Q: What surface does the binder cover? The target is a YabP/YqfC family sporulation protein from Candidatus Coproplasma, or possibly one domain of it.

Target sequence: MEDKQGAAKGEHTLSIENTKRITATGIEGVRDFSPAQFTLIYAGGRITVGGSDMKITAFSKQTGAFSATGQIGSVKYSSAGEGLRKKLLK

Starting minibinder: SRKKLEKKAEKILKKALKKLRKKLKKLGIPAYGRIMELAEGRLANQGYFISELIQNAYDNGFNFEPNLSDEEFLAEVEADLDEIVDEIAEEAAQ

Here is the predicted structure of the unmutated complex.
């Protein structure tokens, strides 16, 4: 069986257009979605996108393709999510 | 129909919530009630995300996954939710 399109060896792409639209390939999941923030999972870690009025327009786990619109203010790469016990202490 | 697809996705989400509760009970962790509340919130956010995908597909056509049937979409939802349940349970154990 062939690897997913655009993610044949753990590769991913991320493209931001005019701070208003974000598209990505190689995405394995979406977590913690809200109009202010969401997290994308890829083979190498996680991408947290922050902003306002964020709306997911498409996601396919099968192809690894993702798109969203909104006012994008930040993009941060990280390796892992925060533990739930840690969230309770804050 | 859109409503029928949303109802089926909601049933899958309810099954995932039951699985999550079982896994968290097995962990025997301190502050179980508050951790359960956070974990359920995480899964509910996934439900909202799924509802947004369905709404977008019906409002704008299935432009992102035009060949995906409702049944294929629901199978992906179930698999994704099962994976997320495992992920949340791992985070709760940390």
């Amino acid at each position: 069986m062939e690897d997913k399109q655009g993610a044949a060896k753990g590769e991913h792409t991320l493209s931001i257009e005019n701070t208003k639209r974000i598209t990505a390939t190689g995405i394995e999941g979406v977590r913690d979605f809200s109009p202010a923030q969401f997290t994308l999972i890829y083979a190498g870690g996680r991408i947290t996108v922050g902003g306002s009025d964020m709306k997911i327009t498409a996601f396919s786990k099968q192809t690894g393709a993702f798109s969203a619109t909104g006012q994008i203010g930040s993009v941060k790469y990280s390796s892992a999510g925060e533990g739930l016990r840690k969230k309770l202490l804050k | 129909s859109r409503k029928k697809l949303e109802k089926k996705a909601e049933k899958i989400l309810k099954k995932a919530l039951k699985k999550l509760r079982k896994k968290l009970k097995k962990l025997g962790i301190p502050a179980y009630g508050r951790i359960m509340e956070l974990a359920e919130g995480r899964l509910a956010n996934q439900g909202y995300f799924i509802s947004e995908l369905i709404q977008n597909a019906y409002d704008n056509g299935f432009n992102f996954e035009p060949n995906l049937s409702d049944e294929e979409f629901l199978a992906e939802v179930e698999a994704d939710l099962d994976e997320i349940v495992d992920e949340i349970a791992e985070e709760a154990a940390q």

A: It covers a hydrophobic patch formed by the target's Val30, Phe33, Ile56 and Phe59, the charged Arg31, Asp32, Arg46 and Lys61, and a helix carrying Leu84, Arg85 and Leu88. The binder meets these mainly with its second and third helices. All structures and outcomes here are computed, so every binding verdict rests on predicted scores rather than experimental measurements.

Q: Each mutant is compared with the working design, the best so far, initially the starting binder. What do the replacements L38R and E65Q do?

A: The mutant is inferior by the score. Binder Leu38 rests against target Leu88 and binder Glu65 against target Ser60, but the mutant cannot be placed reliably. A charged arginine may suit that leucine neighbour poorly, though either replacement could be responsible.

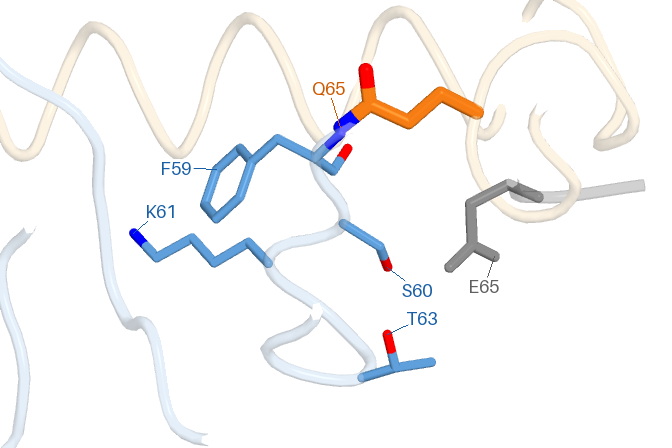
E65Q overlaid on the earlier pose near target Phe59, Ser60 and Lys61, with the old side chain gray, the new one orange and target residues blue. In every panel, a dashed line is a polar contact in that particular model; the text counts only contacts that most of the models share.

Q: What about A39L, L68Y and E87D?

A: Together they are predicted to be harmful, and the binding mode becomes uncertain. Binder Ala39 and Leu68 only graze the target, whereas Glu87 forms salt bridges with target Arg31 and Arg46. Aspartate keeps the charge but is shorter, so it may fall short of them.

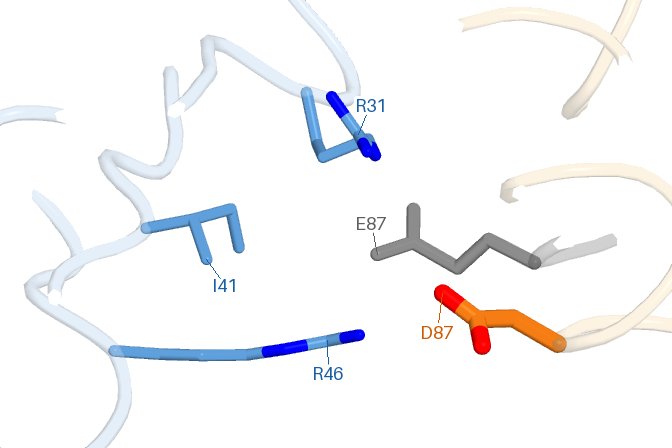
E87D beside target Arg31, Ile41 and Arg46.

Q: And D80E, E83W and E87W?

A: By the score, this mutant is far inferior, with no dependable placement. Binder Asp80 and Glu83 pair with target Lys61, and Glu87 with the arginines. The tryptophans remove two negative charges and add bulk, probably a poor match for this basic surface.

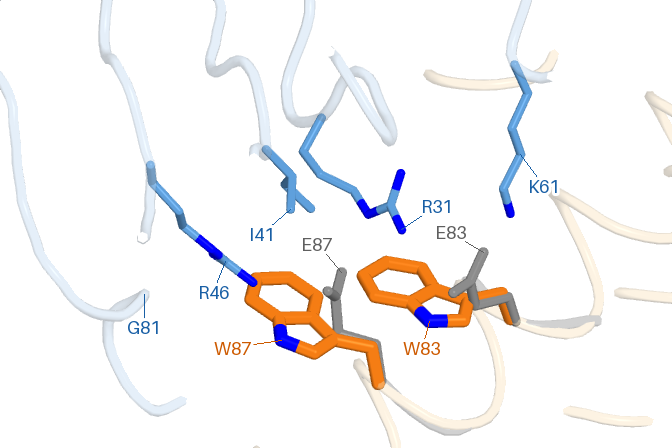
E87W and E83W overlaid on the earlier pose, near target Arg31, Arg46 and Lys61.

Q: How do I35L and F49L fare?

A: The pair is predicted to be helpful and becomes the working design. Binder Ile35 contacts only target Leu88, while Leu35, branching farther from the backbone, also reaches Leu84 and Arg85. Binder Leu49 keeps target Val30, Phe33 and Ile56 but loses Phe59. Binder Asn45 gains a hydrogen bond to the target's Phe33 backbone, and Glu52 meets target Ile56. The wider reach at 35 may explain the gain, but neither replacement is tested alone.

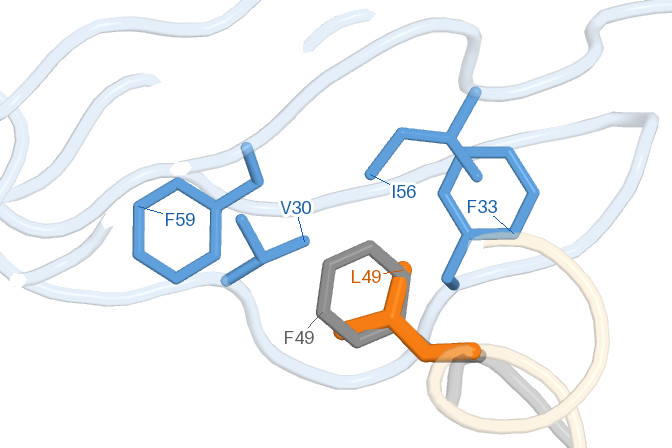
F49L among target Val30, Phe33, Ile56 and Phe59.

Q: What happens with R34Y and E76W?

A: The result is inferior by the score. Binder Arg34 brushes target Leu88, and tyrosine makes no lasting contact there. Binder Trp76 reaches target Phe59, but Leu53 loses that same ring, Leu35 loses target Arg85, and the Asn45 hydrogen bond disappears. The new aromatic contact seems to come at the expense of existing ones.

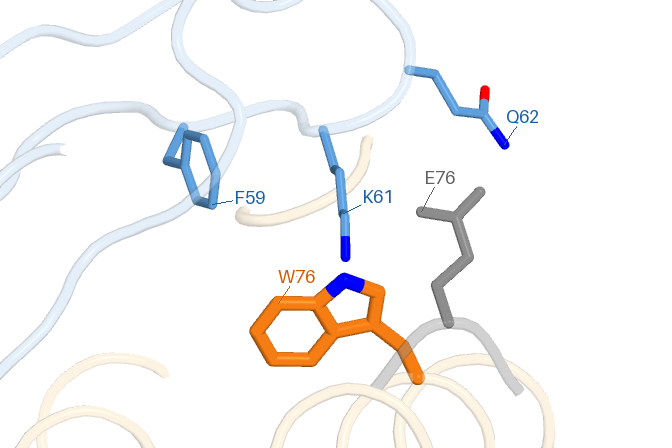
E76W near target Phe59, Lys61 and Gln62.

Q: What about R42Y, L68V and E83M?

A: These are predicted to be harmful. Binder Tyr42 lies against target Leu84 and Lys87, easing the repulsion arginine faces from nearby positive charges but giving up its salt bridge to target Asp32. Binder Met83 cannot form the salt bridge to target Lys61, and Val68 stays peripheral. Binder Leu35 and Leu49 also lose contacts, so the new packing apparently fails to cover the losses.

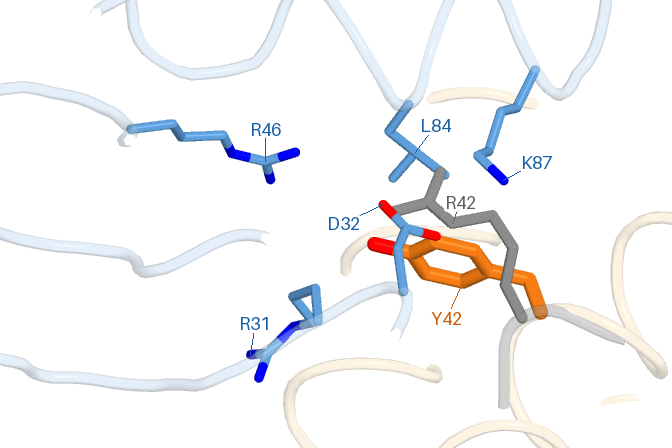
R42Y with target Asp32, Arg46, Leu84 and Lys87.

Q: And N45A with L53N?

A: This mutant is inferior by the score. Binder Ala45 still touches target Asp32 but has no side-chain amide to bond with the Phe33 backbone. Binder Leu53 covers target Ile56, Ala58 and Phe59, while polar Asn53 only skims Phe59. Either loss could matter.

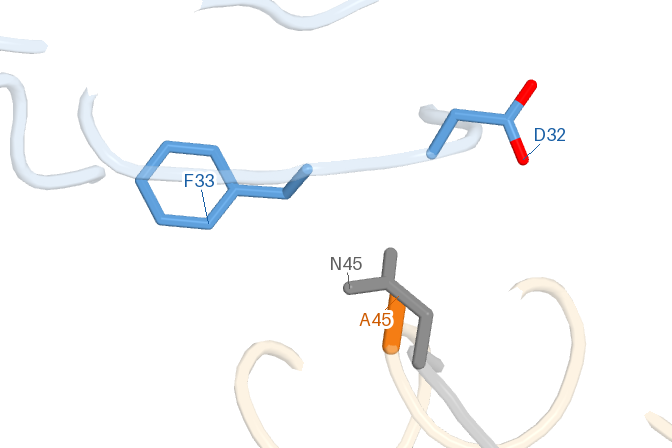
N45A beside target Asp32 and Phe33.

Q: What do I29L, A39D and E83L do?

A: They are predicted to be very harmful, leaving the complex ill defined. Binder Ile29 and Ala39 lightly touch target Arg85 and Leu84, respectively. Asp39 would put a charge near that leucine, and Leu83 cannot pair with target Lys61; both are plausible costs.

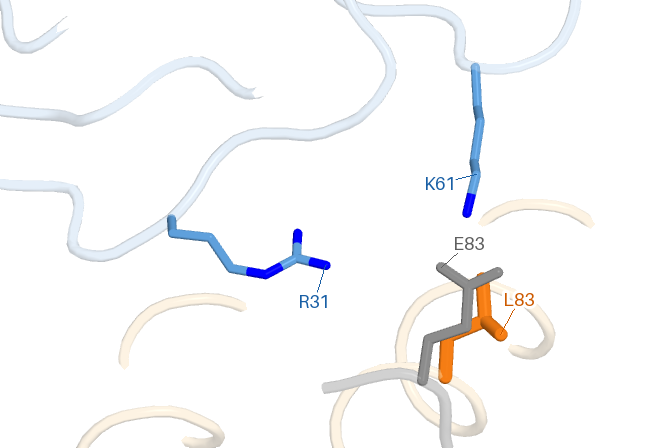
E83L near target Arg31 and Lys61.

Q: How about Q46N, F62W and E91R?

A: The score marks this mutant as far inferior, and no reliable arrangement emerges. Binder Gln46 hydrogen-bonds to the target's Val30 backbone, which the shorter asparagine may not reach. Binder Glu91 pairs with target Arg46 and nestles against Gly83 and Leu84, so arginine could turn attraction into repulsion. Binder Phe62 has little contact to lose.

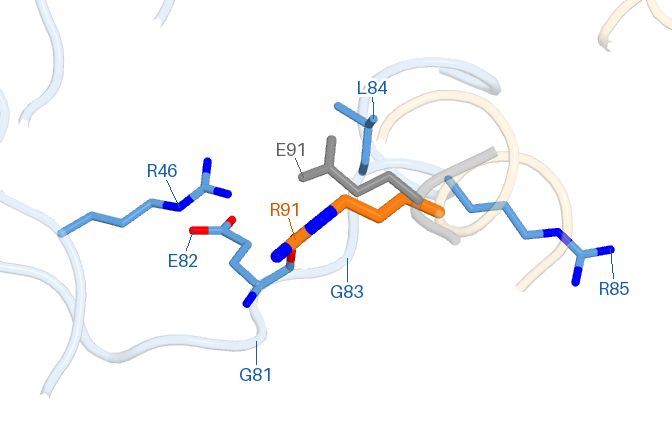
E91R near target Arg46, Gly83 and Leu84.

Q: What comes of Y48E, L53I and E83A?

A: The combination is predicted to be harmful. Binder Glu48 loses the tyrosine's contact with target Phe33, Ile53 only grazes target Ile56 and Phe59, and Ala83 gives up target Lys61. Binder Asn45 and Glu52 now lean on Phe33, apparently without making up the difference.

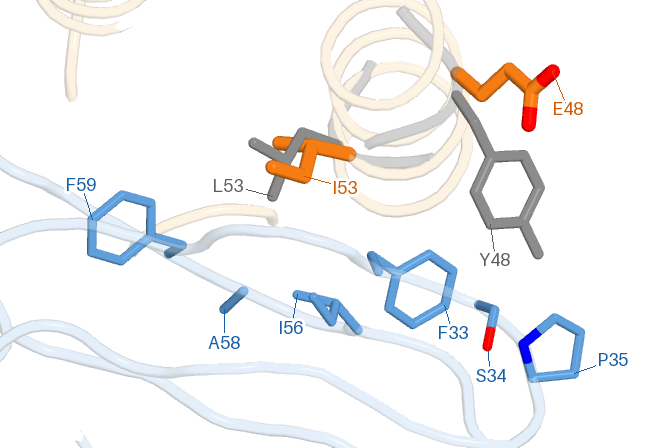
L53I and Y48E near target Phe33, Ile56, Ala58 and Phe59.

Q: And L35I, L49G and A92L?

A: This mutant is far inferior by the score and has no trustworthy placement. Glycine strips away the binder side chain covering target Val30, Phe33 and Ile56, and tends to destabilize helices. Ile35 restores the residue with the narrower reach, while Leu92 adds bulk where the binder's backbone bonds to target Arg85.

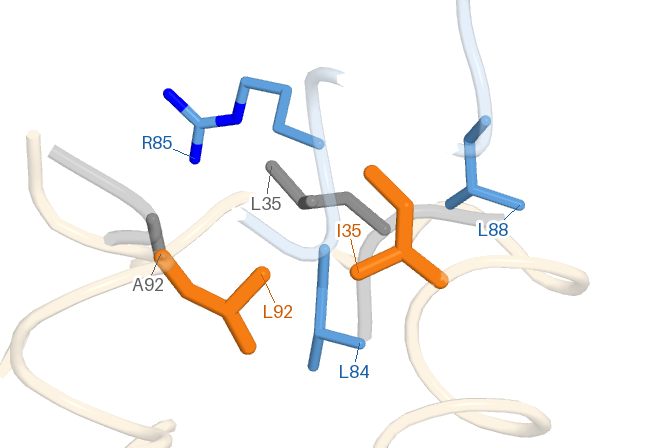
L35I and A92L beside target Leu84, Arg85 and Leu88.

Q: What about D80E and E83G?

A: The prediction is that they are harmful. The longer binder Glu80 forms salt bridges with both target Arg31 and Lys61, but Gly83 loses Lys61. Binder Leu35 and Leu49 shed contacts, and Glu91 loses its backbone bond to target Leu84. Glycine may loosen the third helix enough to outweigh the added pairing.

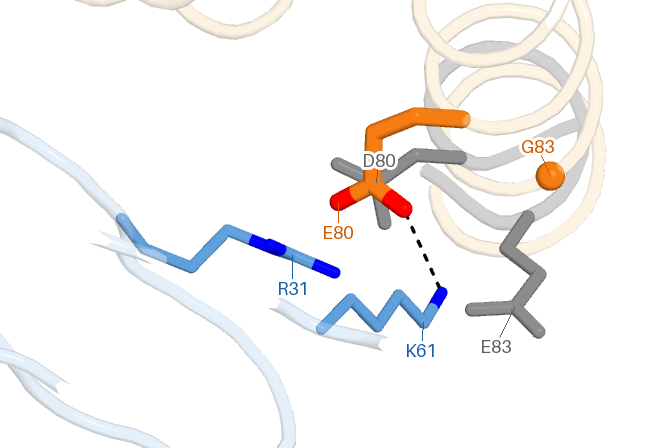
D80E and E83G with target Arg31 and Lys61.

Q: How do P66H, E91L and A92E fare?

A: They are predicted to be strongly harmful, and the binder's position becomes uncertain. Binder Pro66 sits against target Gln62, while Glu91 and Ala92 make backbone hydrogen bonds to target Leu84 and Arg85. Leu91 forfeits the charge that pairs with target Arg46, though all three replacements may contribute.

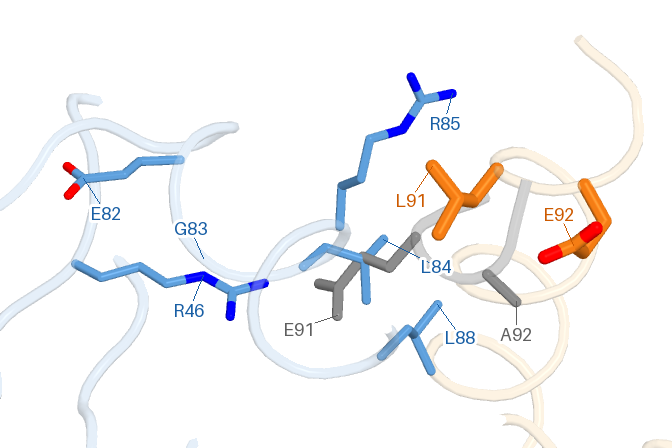
E91L and A92E near target Arg46, Leu84 and Arg85.

Q: What happens with L49F, A75E and I84F?

A: The mutant is far superior by the score and becomes the working design. Restoring binder Phe49 recovers target Phe59 alongside Val30, Phe33 and Ile56. Binder Phe84 lies against target Arg31 as isoleucine does, and its ring could add a cation–pi attraction. Position 75 stays out of contact. Binder Leu38 and Arg42 also gain packing against target Lys87, and Ala92 against target Leu84, although Asn45 and Glu52 lose some. The aromatic rings are plausible contributors, but their shares cannot be separated.

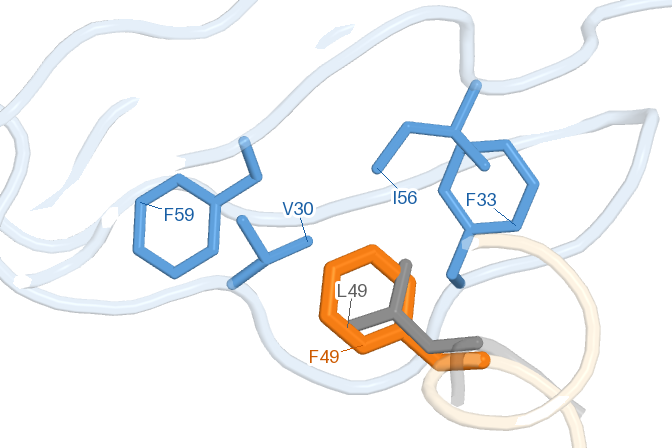
L49F among target Val30, Phe33, Ile56 and Phe59.

Q: And A44Q, F62I and V77A?

A: These are predicted to be harmless, with no clear gain, so the working design stays. Binder positions 44 and 77 make no sustained target contact before or after, and Ile62 merely brushes target Thr57. Their distance from the main contacts probably explains the tolerance.

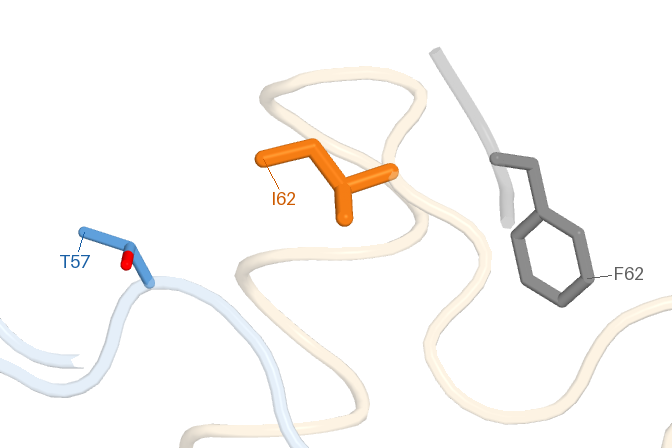
F62I near target Thr57.

Q: What do L35I, Q46L and F84N do?

A: By the score the result is far inferior, without a credible binding mode. Leu46 cannot make the glutamine's hydrogen bond to the target's Val30 backbone, Asn84 removes the ring from target Arg31, and Ile35 may cover less of the target helix. The starting binder has a placement with Ile35, so that replacement alone is an unlikely explanation.

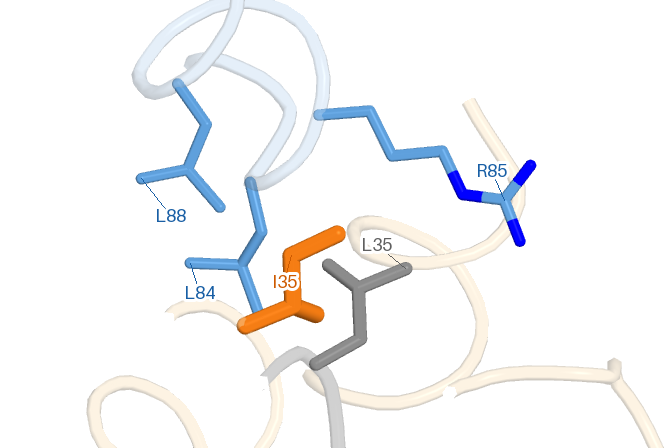
L35I beside target Leu84, Arg85 and Leu88.

Q: How about L35W and F49Q?

A: The pair is predicted to be harmful. Binder Trp35 makes no stable contact where leucine meets target Leu84, Arg85 and Leu88, and its neighbours Arg34 and Leu38 lose contacts with that helix too. Tryptophan may be too large here. Polar Gln49 retains only target Phe33 from the hydrophobic patch.

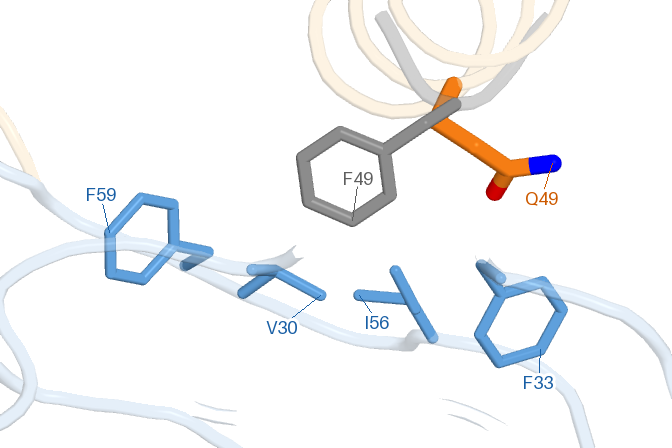
F49Q among target Val30, Phe33, Ile56 and Phe59.

Q: And R34I with E91H?

A: This mutant is far inferior by the score and cannot be positioned with confidence. Binder Arg34 rests on target Leu88, and Glu91 fits against target Gly83 and Leu84. Glu91 has no salt bridge in this working design, so shape may matter as well as charge, but the contacts do not settle the cause.

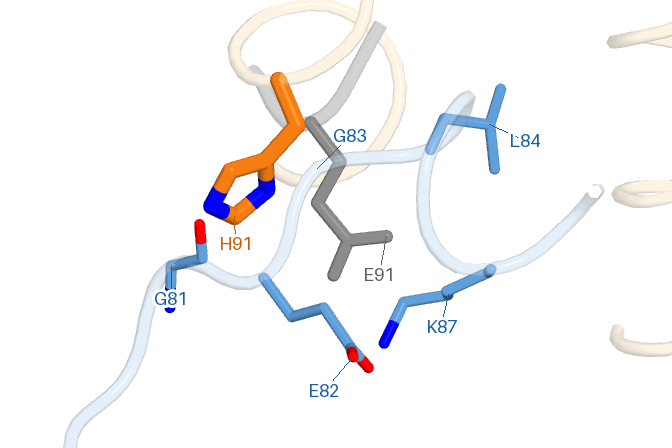
E91H overlaid on the earlier pose, near target Gly83, Leu84 and Lys87.

Q: What about L53I and E65R?

A: They are predicted to be harmless, scoring about level, and are not carried forward. Binder Ile53 loses target Ile56, Ala58 and Phe59, Arg65 loses the backbone hydrogen bond to target Ser60, and Pro66 leaves target Gln62. Binder Glu91 regains its salt bridge with target Arg46. That may compensate, though the contacts hardly explain so little change.

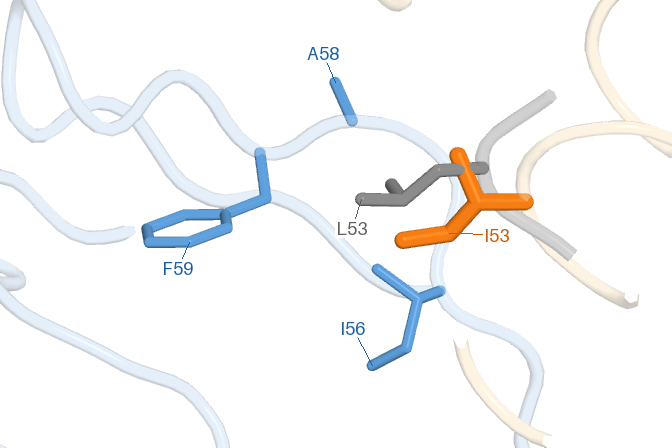
L53I near target Ile56, Ala58 and Phe59.

Q: Which design is best overall?

A: It is the one carrying I35L, A75E and I84F, with Phe49 restored. It is far superior to the start by the score, and its interface is predicted with confidence.

Final sequence: SRKKLEKKAEKILKKALKKLRKKLKKLGIPAYGRLMELAEGRLANQGYFISELIQNAYDNGFNFEPNLSDEEFLEEVEADLDEFVDEIAEEAAQ

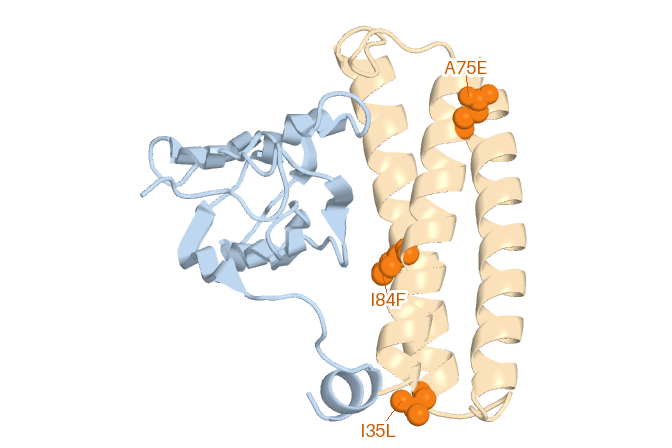
The final complex, with the target pale blue, the binder pale orange and side chains that differ from the start as orange spheres.

Q: What does this target want from a binder?

A: The predictions favor leucines at binder positions 35 and 38 against the target helix around Leu84 and Leu88, and a large hydrophobic residue at 49, with phenylalanine covering Val30, Phe33, Ile56 and Phe59. Binder Leu53 extends that cover, though isoleucine can be tolerated. Binder Asn45 and Gln46 supply amides for the target's backbone, and Arg42 pairs with target Asp32.

On the binder's third helix, they favor acids at 80, 83 and 87 facing target Arg31, Arg46 and Lys61, phenylalanine at 84 against Arg31, and Glu91 and Ala92 beside target Leu84 and Arg85. They disfavor mutants that remove those acids, put glycine or a polar residue on the hydrophobic patch, or place tryptophan at 35, while binder positions 44, 62 and 77 appear more forgiving. Since every mutant combines replacements, each single-position preference remains an inference.